Interface mutations in a minibinder against a Synechococcus HPt domain protein

The target was an HPt domain-containing protein from Synechococcus sp. RSCCF101. Its site was a mostly helical surface, with a hydrophobic patch bordered by several acidic residues and an arginine.

Target sequence: MLDPAIWQELRSLFEGDEAGLADLVRTFADDSQRTLDRLADPGLPAERWRAGLHRLRSASAGIGAAALSALCADLEAGEPPGPDCPGPLLERLRREREAALRALGGATGDPSETQETDPG

Starting 72-residue minibinder: PSEDSFSTFISLLYETIYRMFTRKIEEKGASEEVREKVLEILDEMREELERAPEEGSREIIRRLVEKLRELV

Computed backbone of the complex, before any changes:
């Protein structure tokens, strides 16, 4: 779910430039994917795990992806996973990122992004 | 610079704005004088963002985007 006040601010900033707003969403999608790829590295030190979550938290909060940002904040405050077992946390992060991207696609008017994978 | 100097999101936003306005001056065939002013404002934006606390970054961006829109 997108934060409506943040998203309205971004729309105002990119007023009349749909390509620019779409480019911001694409830039977020690329950066968040790279961050998740780094978090998936087996044996990632706790310091780098927290840094990756902080990066994703910042990017998602700024673009208005409140649920993803809140998940990142919760995981950043918790214990890092064991060196070999990040899987369930990563699955939660991936799900929230995909939900954020679907919402962002709907907000930019991109028809390929407007549909959820399933109703409900 | 890392996320320590300013937020990851502000970095992504700045890069997007940079591309947006450099594309605009190319598409409109802006004069060399206008092109130079646009690049100066974009450099000013980056410098102000590097010095600013996180809370002030969106206002910096909003203000300087308004200046850029007056040029293009």
């Amino acid at each position: 779910m997108l934060d409506p006040a943040i998203w309205q601010e971004l729309r105002s900033l990119f007023e009349g430039d749909e390509a620019g707003l779409a480019d911001l969403v694409r830039t977020f999608a690329d950066d968040s994917q790279r961050t998740l790829d780094r978090l998936a590295d087996p044996g990632l030190p706790a310091e780098r795990w927290r840094a990756g979550l902080h990066r994703l938290r910042s990017a998602s909060a700024g673009i208005g992806a409140a649920a993803l940002s809140a998940l990142c904040a919760d995981l950043e405050a918790g214990e890092p996973p064991g060196p070999d077992c990040p899987g369930p946390l990563l699955e939660r992060l991936r799900r929230e990122r995909e939900a954020a991207l679907r919402a962002l696609g709907g907000a930019t008017g991109d028809p390929s992004e407007t549909q959820e994978t399933d109703p409900g | 610079p890392s996320e320590d100097s300013f937020s990851t999101f502000i970095s992504l936003l700045y890069e997007t704005i940079y591309r947006m306005f450099t594309r605009k001056i190319e598409e409109k065939g802006a004069s060399e004088e206008v092109r130079e002013k646009v690049l100066e404002i974009l450099d000013e934006m980056r410098e102000e963002l590097e010095r600013a606390p996180e809370e002030g970054s969106r206002e910096i961006i909003r203000r300087l985007v308004e200046k850029l829109r007056e040029l293009v």

All structures and outcomes described here were computed predictions of the interface, not measurements. Each mutant was made from the best design so far, the incumbent, and compared with it. Residues belong to the binder unless labelled as the target's.

Initially, helix 1 laid Phe9, Leu13, Thr16 and Met20 across the patch, which included target Leu10, Leu13, Phe14, Leu24 and Ile63. Helix 3 added Ile61 and Val65 against target Leu13. Arg19, Lys24 and Arg58 formed salt bridges with target Asp23, Asp17 and Glu9, respectively.

Of the starting design and the Thr8Met+Arg58Lys mutant, the better predicted binder was the starting design. Met8 in helix 1 kept threonine's contacts with target Arg55 and Ser58, and Lys58 in helix 3 still paired with target Glu9. Val65, however, lost its packing against target Leu13, which may explain the decline.

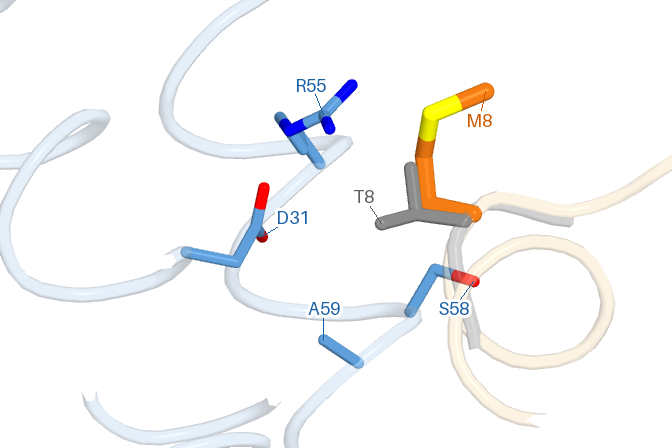
Thr8Met beside target Arg55 and Ser58, with the old side chain in gray, the new one in orange and target residues in blue. Each close-up shows one of several predicted models, with close polar atoms joined by dashes; the description keeps to bonds found in a majority of the models.

Arg62Asn+Arg69Lys, in helix 3, was expected to leave binding about as it was. Position 62 only grazed target Leu13 in either form. Lys69 kept arginine's hydrogen bond to the target Leu13 backbone, added another to the target Ser12 backbone and paired with target Glu15. These extra polar contacts brought no evident benefit, and the incumbent stayed.

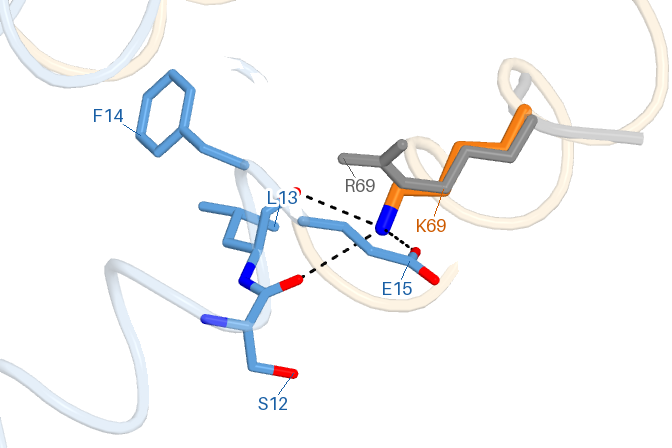
Arg69Lys beside target Ser12, Leu13 and Glu15.

Predicted binding after Glu3Lys+Ile17Ala+Arg19Ala+Arg23Asn was far weaker. The mutant could not be placed reliably, so its contacts were unknown. Ile17 and Arg23 had been marginal, but Glu3 in the N-terminal loop had paired with target Arg55, and Arg19 with target Asp23. Reversing one charge and removing the other plausibly cost both salt bridges.

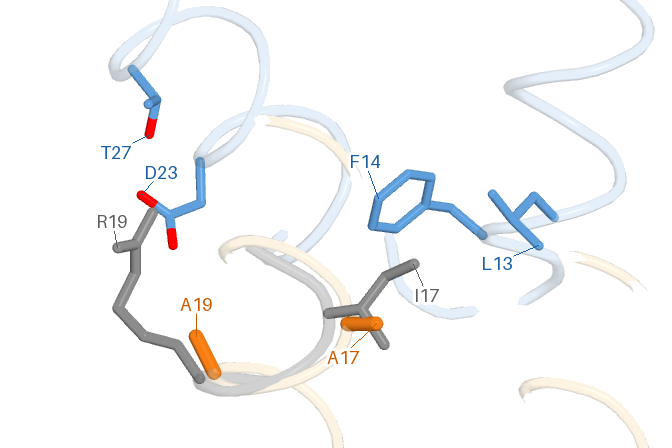
Arg19Ala and Ile17Ala, laid onto the earlier design's pose, with target Leu13, Phe14, Asp23 and Thr27.

Bearing Met20Trp+Lys24Asn in helix 1, the binder was predicted to bind less strongly. Trp20 packed against target Phe14 and Asp17 as methionine had and added a hydrogen bond to the aspartate, while Arg69 gained contacts with target Ser12 and Glu15. Neutral Asn24 lost the salt bridge to target Asp17. Either that loss or tryptophan's bulk could have outweighed the gains.

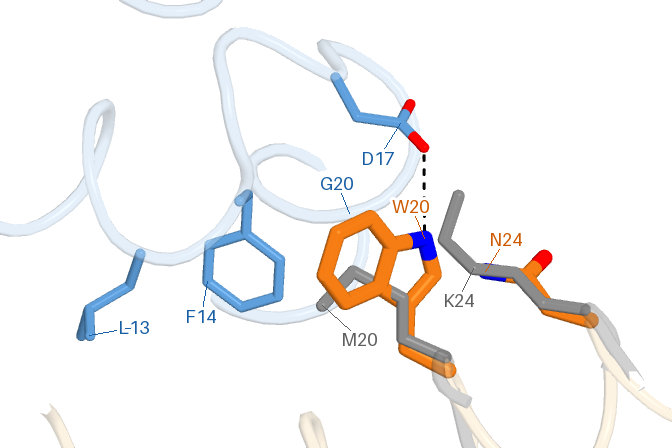
Met20Trp and Lys24Asn near target Phe14 and Asp17.

Between the incumbent and the Leu12Ile+Leu13Met mutant, the predictions favored the incumbent by a wide margin. Ile12 kept the packing against target Thr27 and Asp31 and added target Phe28. Met13 gained target Leu10 but gave up target Phe14 and Leu24. Phe9 also lost its backbone hydrogen bond to target Ser58, and Val65 its contact with target Leu13, suggesting that the leucines seated helix 1 better.

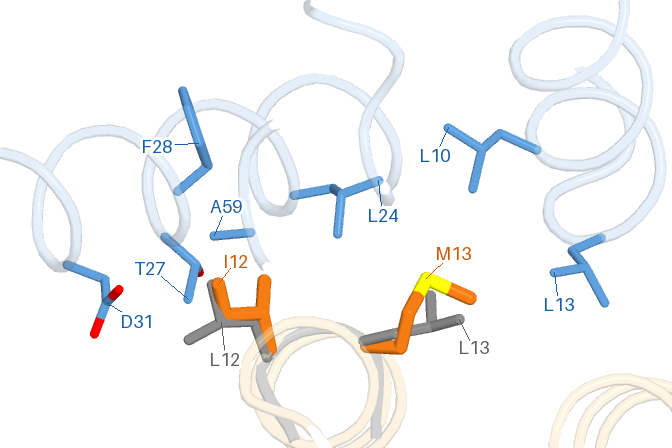
Leu12Ile and Leu13Met among target Leu10, Leu13, Leu24, Thr27 and Phe28.

Ser5Gly+Thr16Val was expected to improve binding, and this mutant became the incumbent. Loop position 5 made no lasting target contact in either form. Val16 retained threonine's packing against target Phe14, Asp23 and Leu24 and added target Thr27. Exchanging a hydroxyl for a methyl at similar size probably suited this largely nonpolar spot, although a contribution from glycine could not be excluded.

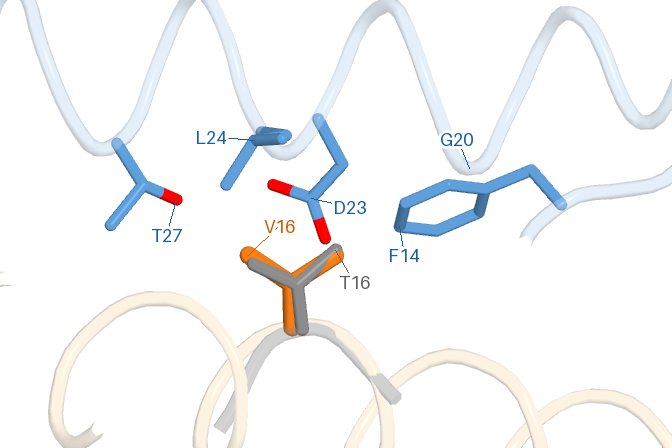
Thr16Val among target Phe14, Asp23, Leu24 and Thr27.

Modelled binding after Ser2Pro+Met20Ser+Glu36Arg+Glu40Ala was stronger, and all four mutations were carried forward. Only position 20 engaged the target, exchanging methionine's packing against target Phe14 and Asp17 for a serine hydrogen bond to that aspartate. A small residue may suit this acidic edge, but the changes in the loop (Pro2) and helix 2 (Arg36 and Ala40) could have acted through conformation or overall charge.

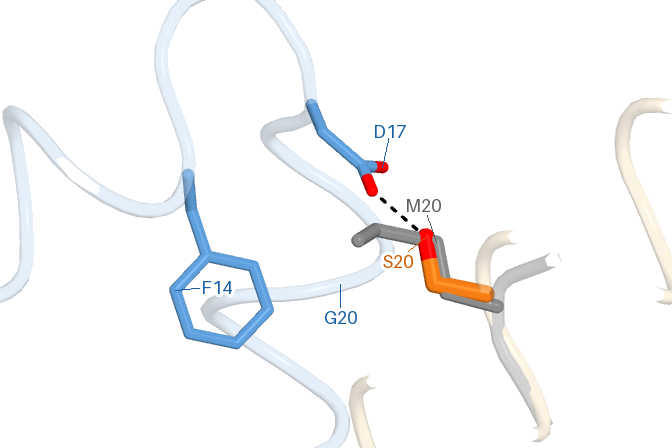
Met20Ser near target Phe14, Asp17 and Gly20.

With Pro1Tyr+Thr8Ile+Glu15Arg+Arg19Ala, the binder was predicted to bind far less strongly. Ala19 lost the salt bridge to target Asp23 and the hydrogen bond to target Thr27, while Arg15 placed a positive charge near target Arg34. Ile8 still packed against target Arg55, but positions 8 and 9 lost their backbone hydrogen bonds to target Ser58. Any of these could have contributed, whereas Tyr1 made no stable contact.

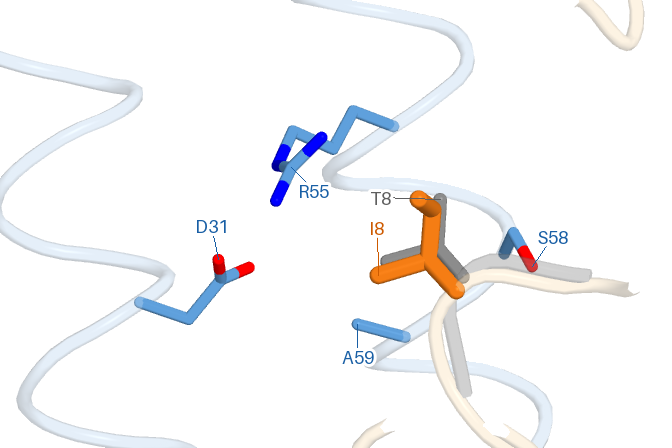
Thr8Ile beside target Arg55 and Ser58.

Of the incumbent and the Ile17Tyr+Ser20His mutant, the incumbent was by far the better predicted binder. Tyr17 turned a marginal position into one that packed against target Phe14 and hydrogen-bonded to the target Leu13 backbone, but His20 lost the bond to target Asp17. Ile61 and Val65 lost their packing against target Leu13, and Arg58 a hydrogen bond to the target Gly62 backbone, suggesting that the added bulk displaced helix 3.

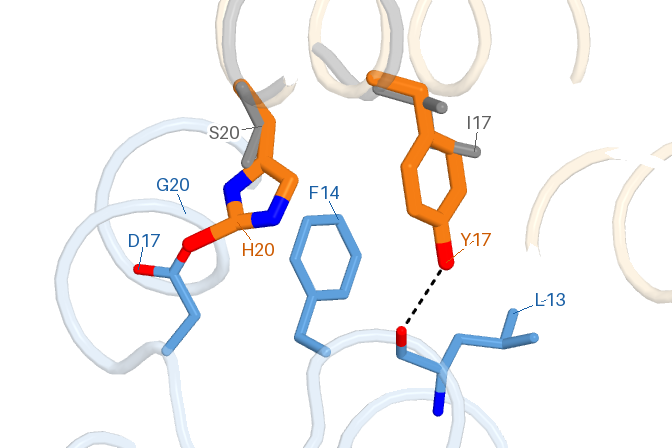
Ile17Tyr and Ser20His near target Leu13, Phe14 and Asp17.

Ser57Gln+Glu66Asp was expected to leave binding essentially unchanged and was not retained. Both mutations were conservative, and neither helix 3 position held a target contact before or after.

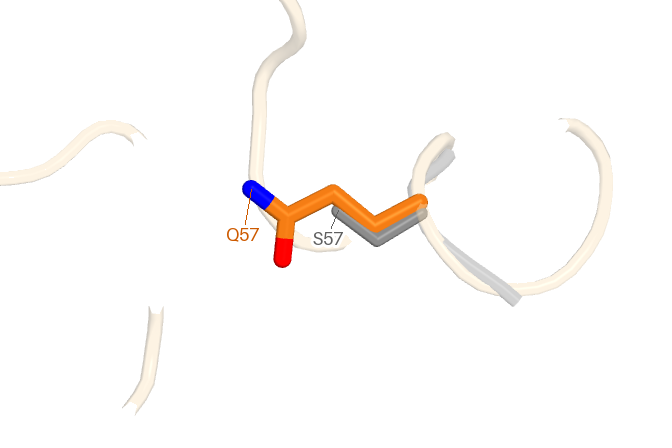
Ser57Gln, with no target residue close enough to be drawn.

Computed binding after Thr8Pro+Ser20Ala was about the same, so the incumbent remained. Pro8 packed against target Arg55 and Ser58 without threonine's backbone hydrogen bond, and Ala20 only brushed target Asp17. Phe9 lost contact with target Leu10 and Leu24, while Arg69 gained packing against target Glu15. Small size may therefore have mattered more at position 20 than the hydrogen bond.

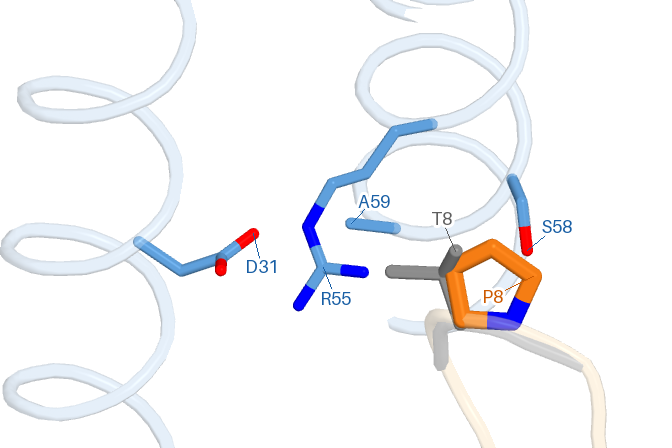
Thr8Pro beside target Arg55 and Ser58.

Carrying Ser20His+Arg69Lys, the binder was predicted to bind less strongly. His20 replaced the hydrogen bond to target Asp17 with packing against that residue and target Phe14, which Ile17 now also contacted. Lys69 bonded to the backbone of target Ser12 instead of target Leu13 and lay against target Glu15. Because Arg69Lys had been tolerated earlier, the larger residue at position 20 was the likelier cause.

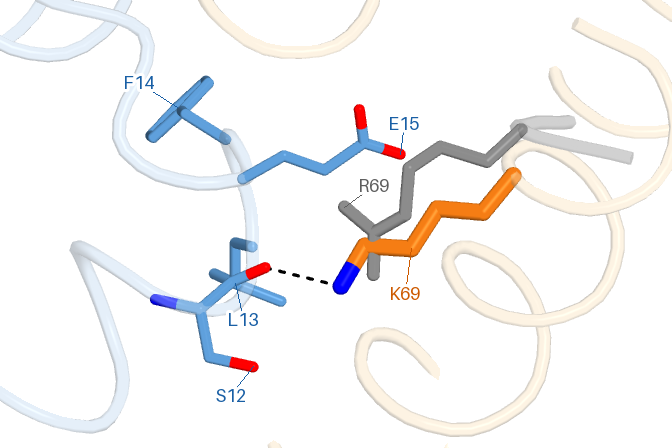
Arg69Lys with target Ser12, Leu13, Phe14 and Glu15.

Between the incumbent and the Thr8Gln+Arg19Tyr+Arg23Asn+Val65Phe mutant, the predictions strongly favored the incumbent. No reliable binding arrangement emerged, so new contacts could not explain the result. Tyrosine could not have reproduced the salt bridge to target Asp23, and phenylalanine may have been too large where Val65 had met target Leu13.

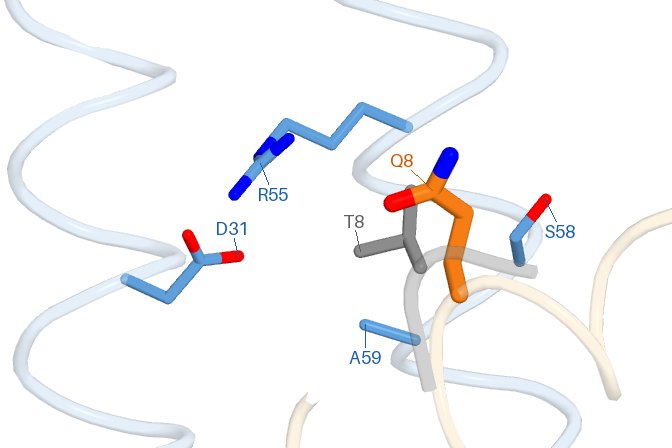
Thr8Gln with target Asp31, Arg55, Ser58 and Ala59.

Val16Ile+Arg69Lys was expected to weaken binding greatly. Ile16 gained target Gly20 but lost target Thr27, and Lys69 again bonded to the target Ser12 backbone. Thr8 and Phe9 lost their backbone hydrogen bonds to target Ser58, and Phe9 its packing against target Leu10. One extra carbon in a tight space may have shifted helix 1, although Val16Ile was not tested alone.

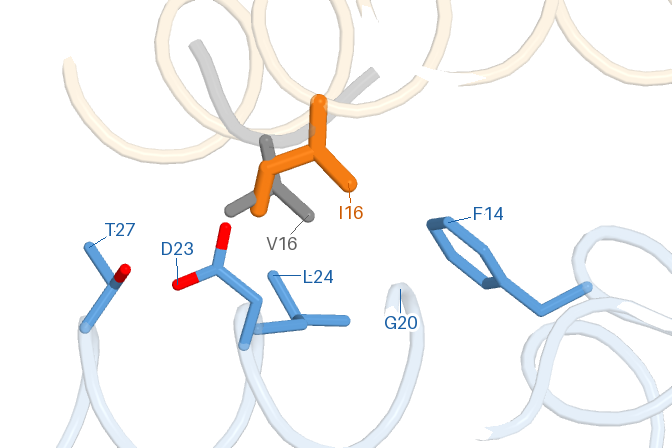
Val16Ile among target Phe14, Gly20, Asp23, Leu24 and Thr27.

Predicted binding after Arg19Lys+Arg23Leu was far weaker. Lys19 preserved the salt bridge to target Asp23 but not the hydrogen bond to target Thr27, and Leu23 lost arginine's slight contact with target Ala19 and Gly20. The broad guanidinium group of Arg19 may engage both of its partners in a way lysine cannot, though losing a positive charge at position 23 could also have mattered.

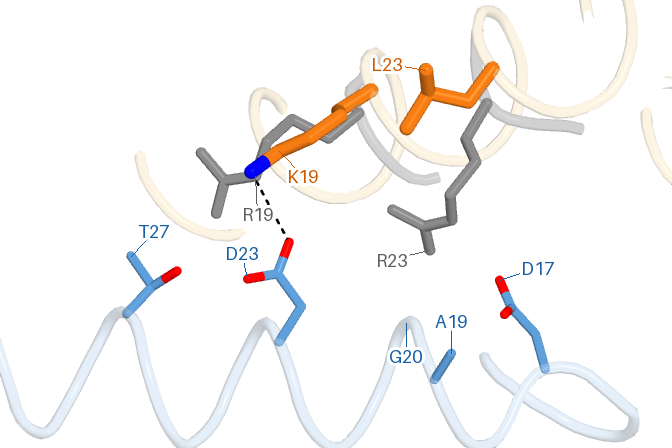
Arg19Lys and Arg23Leu near target Ala19, Gly20, Asp23 and Thr27.

Bearing Phe9Thr+Ser20Lys, the binder had much lower predicted affinity. Phe9 had packed among target Leu10, Leu24, Ala59, Gly62 and Ile63. Thr9 packed only against the glycine and hydrogen-bonded to the nearby target backbone, while Lys20 formed a salt bridge with target Asp17. Elsewhere, Val16 lost target Thr27 and Arg69 its bond to target Leu13. The polar gains apparently could not replace a buried aromatic ring, and lysine's length may have added to the cost.

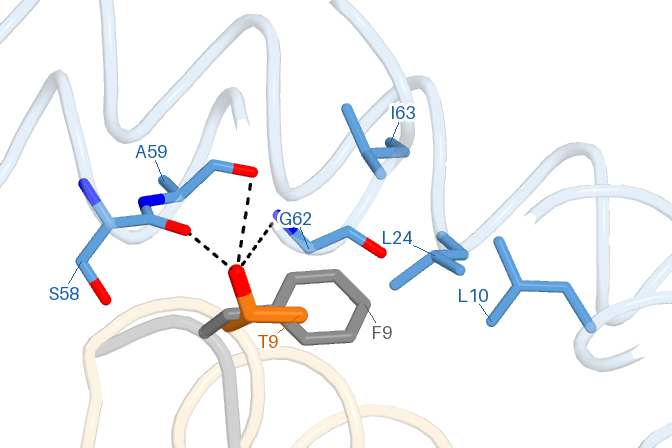
Phe9Thr among target Leu10, Leu24, Ala59, Gly62 and Ile63.

Of the incumbent and the Phe9Met+Leu12Ile+Arg19Tyr+Arg58Lys mutant, the incumbent was much the better predicted binder. Met9 kept target Leu24, Gly62 and Ile63 but lost target Leu10, Ser58 and Ala59. Tyr19 made no lasting contact, and Lys58 scarcely reached target Glu9, while Ile12 retained leucine's partners. A less filled pocket and the missing salt bridges probably outweighed new packing by Thr8 and Leu13.

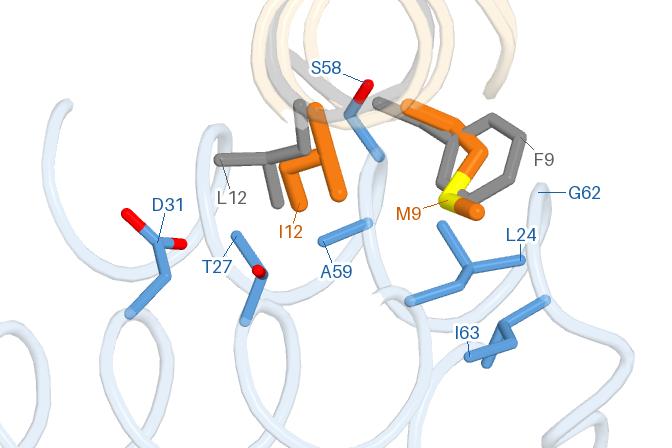
Phe9Met and Leu12Ile near target Leu24, Thr27, Asp31, Gly62 and Ile63.

The best design carried Ser2Pro+Ser5Gly+Thr16Val+Met20Ser+Glu36Arg+Glu40Ala. It was predicted to bind better than the start, with a confidently modelled interface.

Final sequence: PPEDGFSTFISLLYEVIYRSFTRKIEEKGASEEVRRKVLAILDEMREELERAPEEGSREIIRRLVEKLRELV

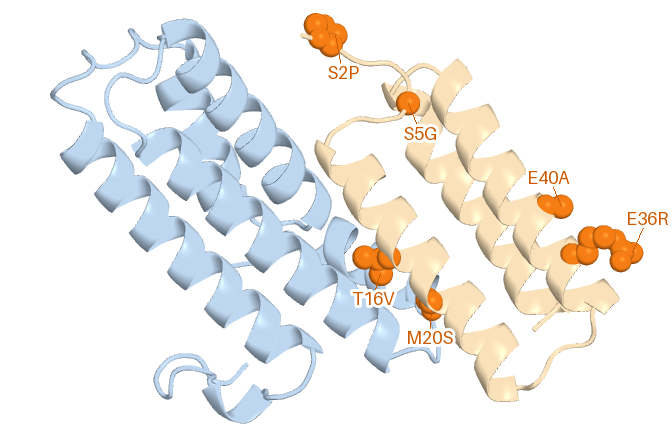
The final complex, with the target in pale blue, the binder in pale orange and side chains that differ from the start as orange spheres.

For this target, the predictions favored a closely fitted hydrophobic face on helix 1: aromatic Phe9 between target Leu10, Leu24 and Ile63, leucines at positions 12 and 13, and compact Val16 against target Phe14 and Leu24. Ile61 and Val65 completed the packing around target Leu13. At the rim, they favored Arg19 spanning target Asp23 and Thr27, a small residue such as serine at position 20 beside target Asp17, and Arg58 facing target Glu9, with the backbone at positions 8 and 9 close to target Ser58.

Because mutations were always combined, individual assignments remained inferences. The predictions argued against replacing Phe9 or Arg19, adding bulk at positions 16, 17 or 20, and placing positive charge near target Arg34. Extra rim contacts offered no predicted advantage when they came at the expense of the central packing.